Researcher: The target is a fibronectin type-III domain of the Drosophila melanogaster cell adhesion molecule Dscam1: KPQNIKVEPVNQTTMRVTWKPPPRTEWNGEILGYYVGYKLSNTNSSYVFETINFITEEGKEHNLELQNLRVYTQYSVVIQAFNKIGAGPLSEEEKQFTAEGTPSQ

The starting design is an 89-residue minibinder: GSSELDAELAGIEQRFFEALRRADLSDPEAMAAIHNRFLLEAFDVTLDYLEDSGLSEEERLQRAFRAATAVMRRGQERYLEDFARRQRQ

Predicted starting complex, target first:
């Protein structure tokens, strides 16, 4: 499964997800891409999946900015790699809050 | 030619949309499995279509992947629009 998954707030409505590919020994063929899924934490909301373009480089860190999120809201993020045979294991959920807004005086 | 491929991909897109509607939306493994199934199906169909194209294997894989992800993007967009509409009713 993808390595070193981190979710960091960029601002009140945007988070950056970064990850590295699985170790080369776990690819079982060439990796064609990744699915990054996200949803509101602890809700029955639907996961939204984003696909990441064809990427074959070992060790290279990848990132995706999740946009149009709610202010100061916790999201769950999962990632899996896939090759032409199928998908690898889904990562554990990474949870993170978007940034807080500035309080008015 | 390509119209036969387009028809096959449209059928895959429709079945993908229908599968998403029936799935447990809060289960990431179920949702991922549906995405993977239909991505692979669209990828394989396109790759087979390109078999005699004269393209290199890398170019065939890239084009098949782009076609498959376009199908998946369209199906997911339709699903999310349908889901939002149902929530307002």
């Amino acid at each position: 499964k993808p390595q070193n998954i981190k979710v960091e707030p960029v601002n009140q409505t945007t988070m950056r997800v970064t990850w590295k590919p699985p170790p080369r020994t776990e690819w079982n063929g060439e990796i064609l891409g990744y699915y990054v899924g996200y949803k509101l934490s602890n809700t029955n909301s639907s996961y939204v999946f984003e696909t990441i373009n064809f990427i074959t480089e070992e060790g290279k860190e990848h990132n995706l900015e999740l946009q149009n999120l709610r202010v100061y809201t916790q999201y769950s993020v999962v990632i899996q790699a896939f090759n032409k045979i199928g998908a690898g294991p889904l990562s554990e959920e990474e949870k993170q809050f978007t940034a807080e807004g500035t309080p008015s005086q | 030619g390509s119209s036969e491929l387009d028809a096959e991909l449209a059928g895959i897109e429709q079945r993908f949309f229908e599968a998403l509607r029936r799935a447990d939306l809060s289960d990431p493994e179920a949702m991922a499995a549906i995405h993977n199934r239909f991505l692979l199906e669209a990828f394989d169909v396109t790759l087979d279509y390109l078999e005699d194209s004269g393209l290199s294997e890398e170019e065939r894989l890239q084009r098949a992947f782009r076609a498959a992800t376009a199908v998946m993007r369209r199906g997911q967009e339709r699903y999310l629009e349908d889901f939002a509409r149902r929530q307002r009713q």

Where do they meet?

Modeller: Binder helices 2 and 3 lie across the target's strands, covering L32, Y35, V48, F49, T51 and F82. The binder also reaches target loops around S46 and Y47 and from K84 to L90. Every structure here, and every gain, loss or absence of change, is a computed estimate rather than a measurement. Each design is compared with the best so far, the reference.

Researcher: Binder L80, in helix 3, rests against target V48. What does L80K do?

Modeller: The modelled interaction gets weaker, and no reliable bound arrangement emerges. A charged lysine is probably a poor partner for the nonpolar valine that leucine covers.

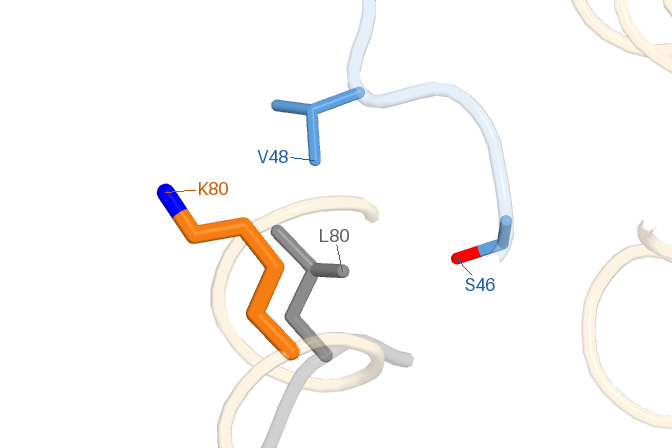
L80K beside target S46 and V48, with the old side chain gray, the new one orange and target residues blue. The close-ups each come from a single predicted structure, whose polar contacts are dashed; the text follows the consensus of the predictions, so the two can differ.

Researcher: Binder S26, in a loop, only grazes target K39, N44, S45 and Y47. How does S26Y fare?

Modeller: It is predicted to be neutral. Tyrosine lies against target N44 and hydrogen-bonds to it, but binder L25 loses its contact with target S46. The gain and loss may cancel, and the replacement is not kept.

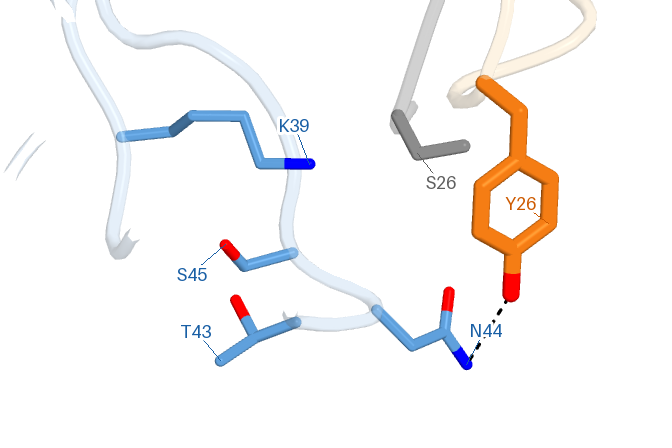
S26Y with target K39, T43, N44 and S45.

Researcher: What about M72L in helix 3, where the methionine brushes target Y35?

Modeller: That design scores level with the reference. Leucine only skims target T51. The backbone of binder N36 gains a hydrogen bond to target Y35, while binder L39 and F43 lose contact with target Y35 and L32, respectively. Neither side chain at 72 seems to contribute much.

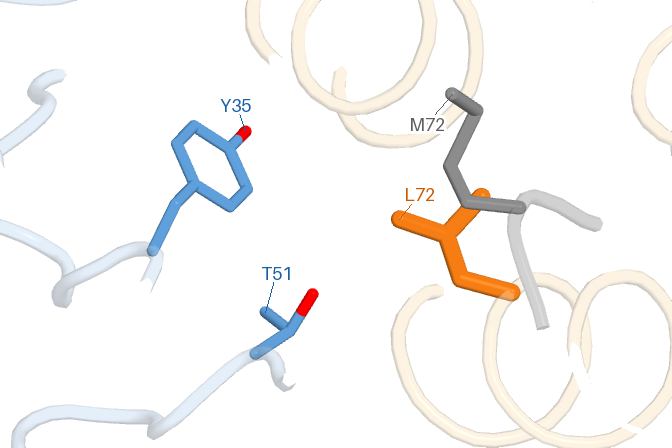
M72L with target Y35 and T51.

Researcher: Binder E29, in helix 2, just reaches target L90. And E29H?

Modeller: Predicted binding is essentially unchanged. Histidine settles against that leucine, but a contact at the rim of the site may be too exposed to add much.

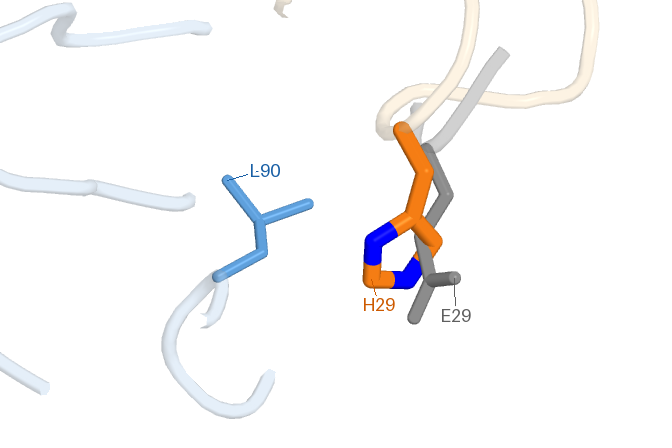
E29H with target L90.

Researcher: Binder N36, also in helix 2, sits against target Y35 and A87. What happens with N36M?

Modeller: By the model, it is about as likely to bind as the reference. Methionine keeps both contacts and adds target F82, while binder P28 loses target L90. The added nonpolar surface appears to bring no net benefit.

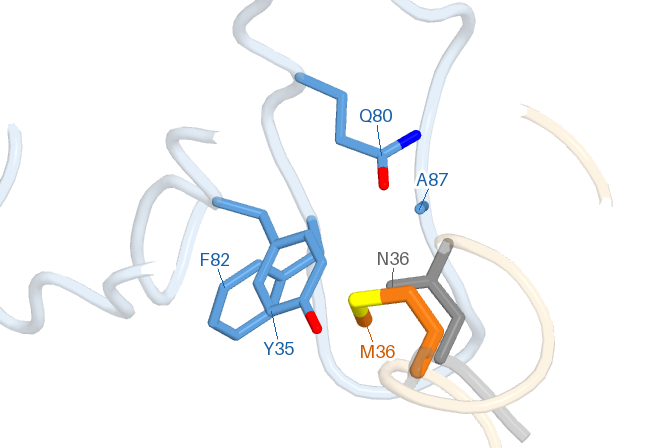
N36M with target Y35, Q80, F82 and A87.

Researcher: Back at the binder leucine that covers target V48, what does L80G do?

Modeller: It is predicted to diminish binding. The binder's placement becomes uncertain, so new contacts cannot be described. Glycine has no side chain to cover the valine and tends to destabilize helices, and either effect could be responsible.

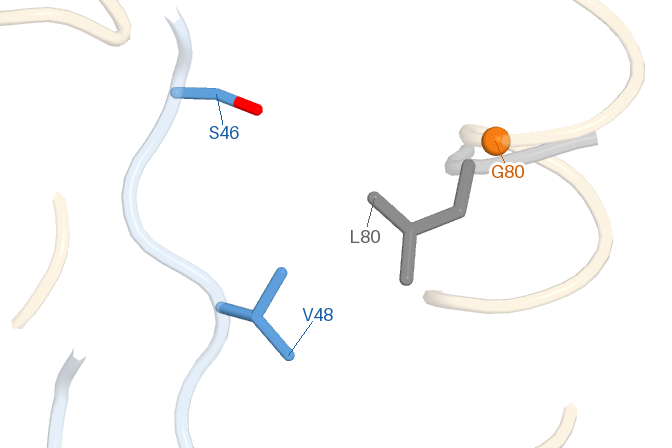
L80G with target S46 and V48.

Researcher: How about N36I, replacing the asparagine next to target Y35 and A87?

Modeller: The prediction is neutral, so the starting design remains the reference. Isoleucine adds a contact with target F82. Around target Y35, binder A32 gains a contact and H35 a hydrogen bond, while L39 loses its contact. As with methionine, greater hydrophobicity here seems insufficient.

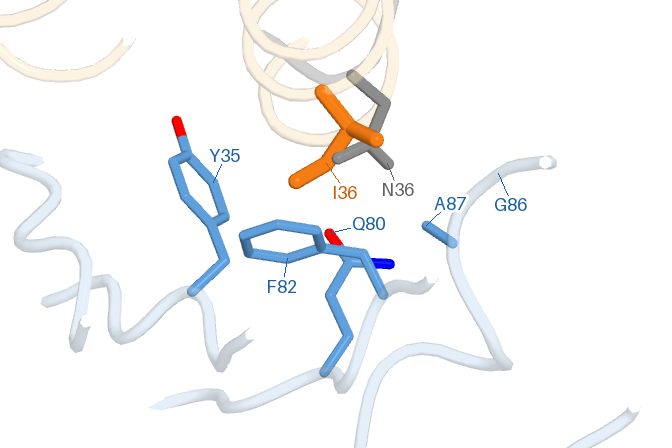
N36I with target Y35, Q80, F82, G86 and A87.

Researcher: Binder F43, in helix 2, leans on target L32. What comes of F43L?

Modeller: It scores above the reference and is carried forward. The leucine has no consistent contact with the target, while binder Y79 now meets target S46. The contacts do not clearly explain the gain, though removing the bulky ring may let the helices seat differently.

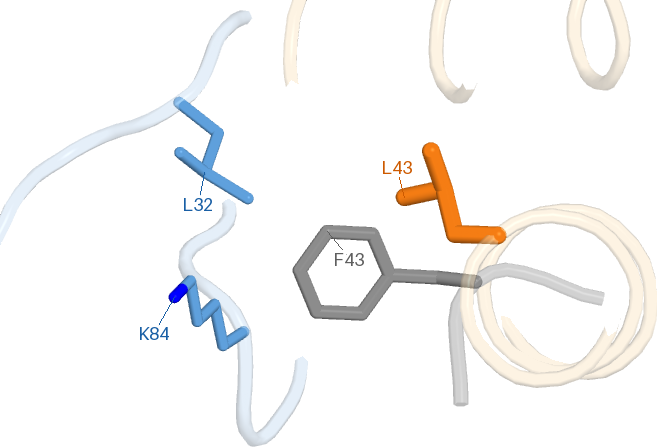
F43L with target L32 and K84.

Researcher: In this reference, binder loop residue L25 lightly touches target N44, S45 and S46. What does L25P do?

Modeller: The modelled interaction gets much stronger, and this design becomes the reference. Proline nestles against target S46, and its backbone hydrogen-bonds to the backbone of target Y47. Binder M31 gains contact with target F49, and binder F83 takes over from Y79 at target S46. Proline restricts backbone motion, so it plausibly holds the loop with its carbonyl positioned to accept that bond.

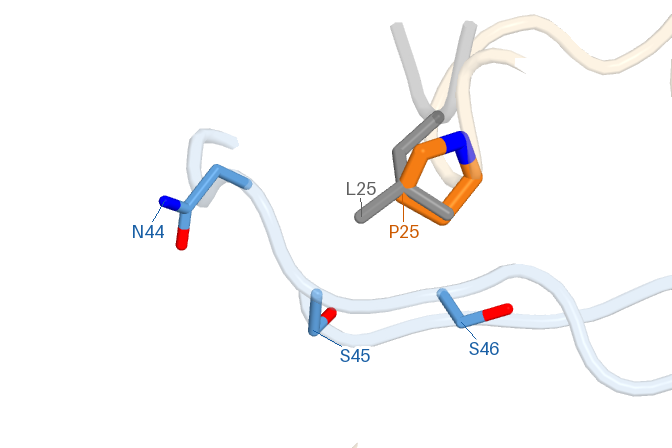
L25P with target N44, S45 and S46.

Researcher: Binder Q76, in helix 3, lies against target V48 and F49 and hydrogen-bonds to the F49 backbone. And Q76I?

Modeller: That is predicted to be strongly deleterious, with no dependable bound structure. Isoleucine's side chain cannot form hydrogen bonds, so it probably leaves a backbone group on the target strand without a partner.

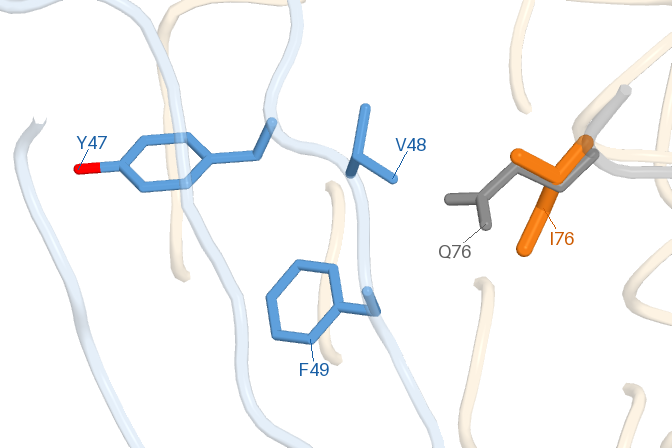
Q76I with target Y47, V48 and F49.

Researcher: Binder L39, in helix 2, contacts target Y35, T51 and F82. How does L39F compare?

Modeller: It scores about the same and is not kept. Phenylalanine touches the same residues. Binder E29 and A32 gain target L90, and binder M31 gains target Y47, but binder N36 and T69 lose target A87 and T51, respectively. The interface seems to accommodate the ring by trading contacts.

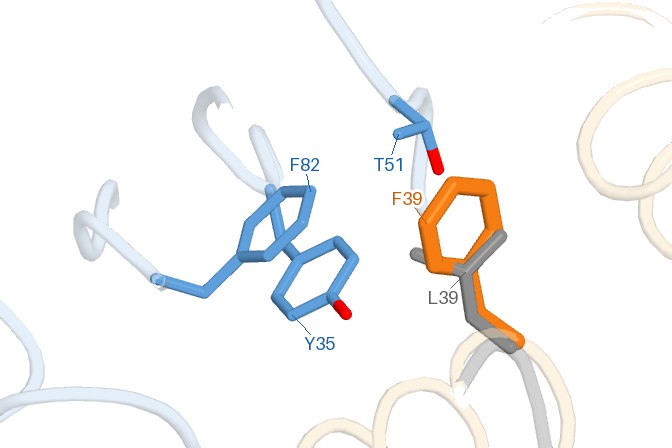
L39F with target Y35, T51 and F82.

Researcher: Binder N36 now hydrogen-bonds to target Y35 and sits against Y35, G86 and A87. What about N36H?

Modeller: The design is less likely to bind, by the model. Histidine keeps those interactions and adds both a contact with target F82 and a hydrogen bond to the target A87 backbone, while binder E29 gains target L90. These contacts do not explain the decline, though fitting a rigid polar ring here may carry a cost.

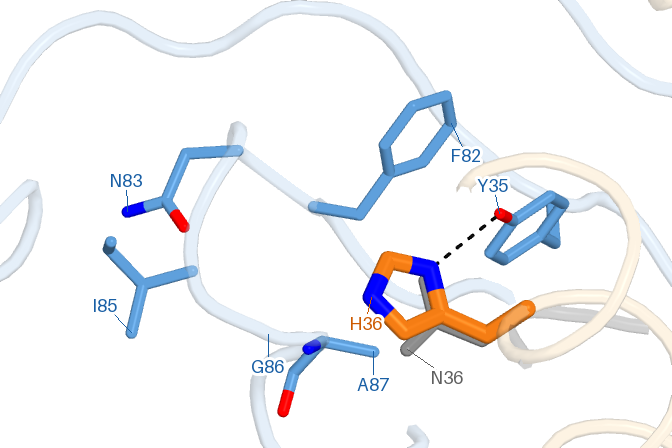
N36H with target Y35, F82, G86, A87 and nearby loop residues.

Researcher: What does L80W do at the binder's contact with target V48?

Modeller: It scores far below the reference, and the binder cannot be placed with confidence. Tryptophan is hydrophobic but probably too bulky. Together with lysine and glycine, it suggests that this position needs both nonpolar character and a size near leucine's.

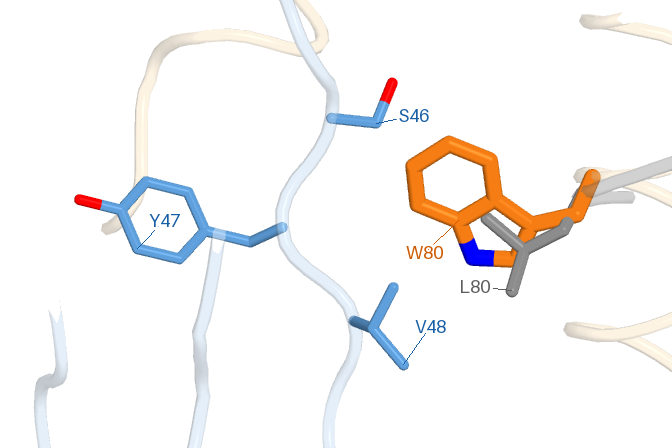
L80W with target S46, Y47 and V48.

Researcher: And Q76L, replacing the glutamine that touches target V48 and bonds to the F49 backbone?

Modeller: It is predicted to diminish binding sharply, leaving no trustworthy arrangement to inspect. Leucine suits helices better than isoleucine does, so their shared result points toward the loss of glutamine's amide rather than a disturbed helix.

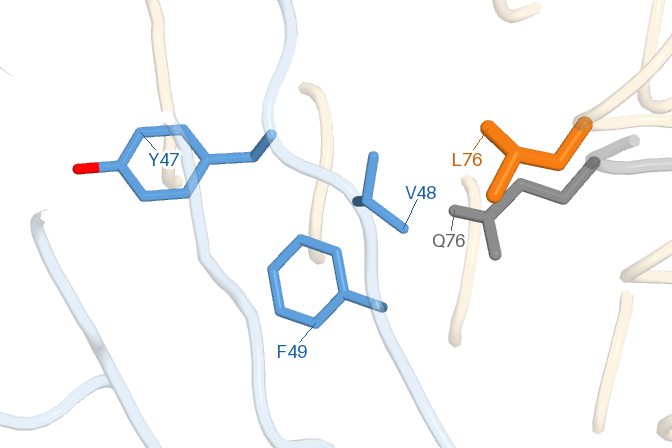
Q76L with target Y47, V48 and F49.

Researcher: Binder A32, in helix 2, touches target F49. What follows from A32M?

Modeller: The modelled interaction gets much weaker. Methionine reaches target Y35, F49, V78, I79, Q80 and L90, but binder P25 loses its backbone bond to target Y47, and binder F65 loses target I52. The longer side chain may act as a wedge, gaining local contacts while displacing the binder elsewhere.

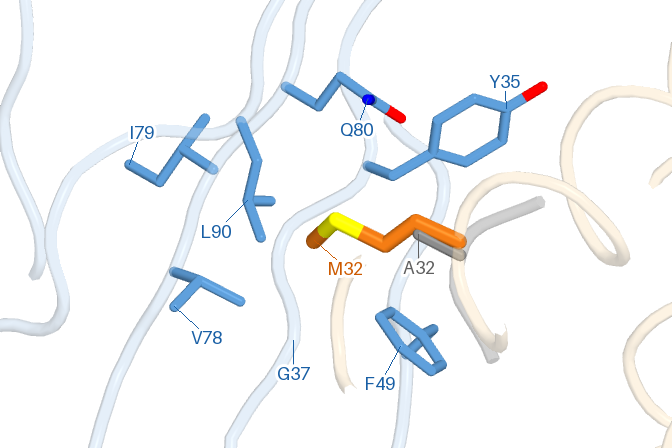
A32M with target Y35, G37, F49, V78, I79, Q80 and L90.

Researcher: What about N36D, at the asparagine that bonds to target Y35 and adjoins G86 and A87?

Modeller: It is predicted to boost binding and joins the reference. Aspartate keeps those interactions and adds a hydrogen bond to the target A87 backbone. Histidine also bonds to that backbone, so a bond alone is not the explanation. Aspartate's likely advantage is that it offers a strong, charged acceptor while staying about the size of asparagine.

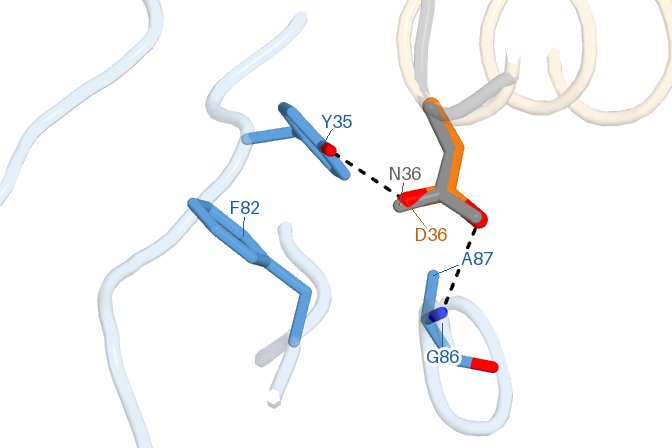
N36D with target Y35, F82, G86 and A87.

Researcher: Binder P28, early in helix 2, meets target Y47 and L90. How does P28A fare?

Modeller: It is predicted to be neutral, so proline stays. Alanine keeps target Y47 and loses L90, which again suggests that touching this leucine matters little.

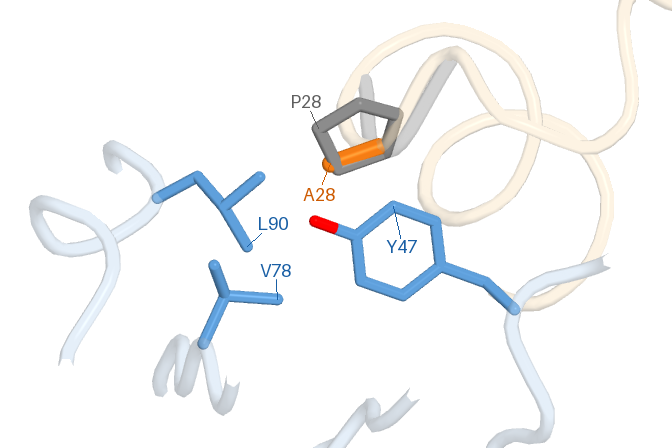
P28A with target Y47, V78 and L90.

Researcher: Which design is best overall?

Modeller: The one carrying F43L, L25P and N36D scores far above the start and has a confidently predicted interface. Its sequence is: GSSELDAELAGIEQRFFEALRRADPSDPEAMAAIHDRFLLEALDVTLDYLEDSGLSEEERLQRAFRAATAVMRRGQERYLEDFARRQRQ

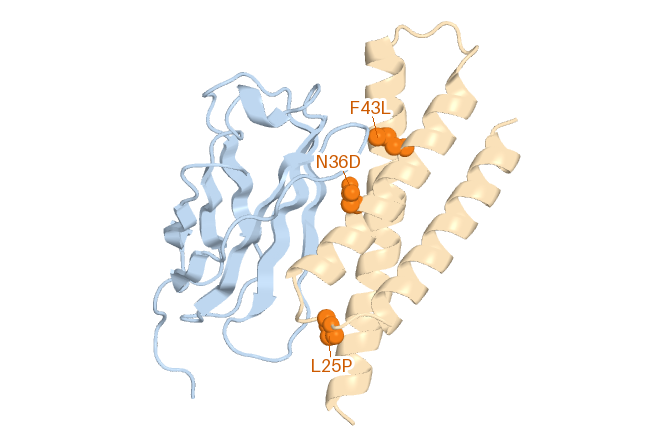
The whole final complex, with the target pale blue, the binder pale orange and side chains that differ from the start as orange spheres.

Researcher: What does this target want from a binder?

Modeller: The predictions favor a largely nonpolar face over the target's strands, anchored by hydrogen bonds to its backbone. Binder M31, A32 and H35 cover target F49, while binder L39, F65 and T69 cover the patch formed by target L32, Y35, T51 and F82. The favored anchors are proline at binder 25 for target Y47, glutamine at 76 for target F49, and aspartate at 36 for target A87 and the Y35 side chain.

They also favor a small residue at binder 32, leucine at 80, and leucine over phenylalanine at 43. Binder positions 26, 28, 29, 39 and 72 tolerate the replacements tried, with no predicted gain. By the model, the things to avoid are bulk at 32, histidine at 36, aliphatic replacements at 76, and lysine, glycine or tryptophan at 80. Extra contacts alone are no sign of stronger predicted binding, especially when they cost a backbone hydrogen bond.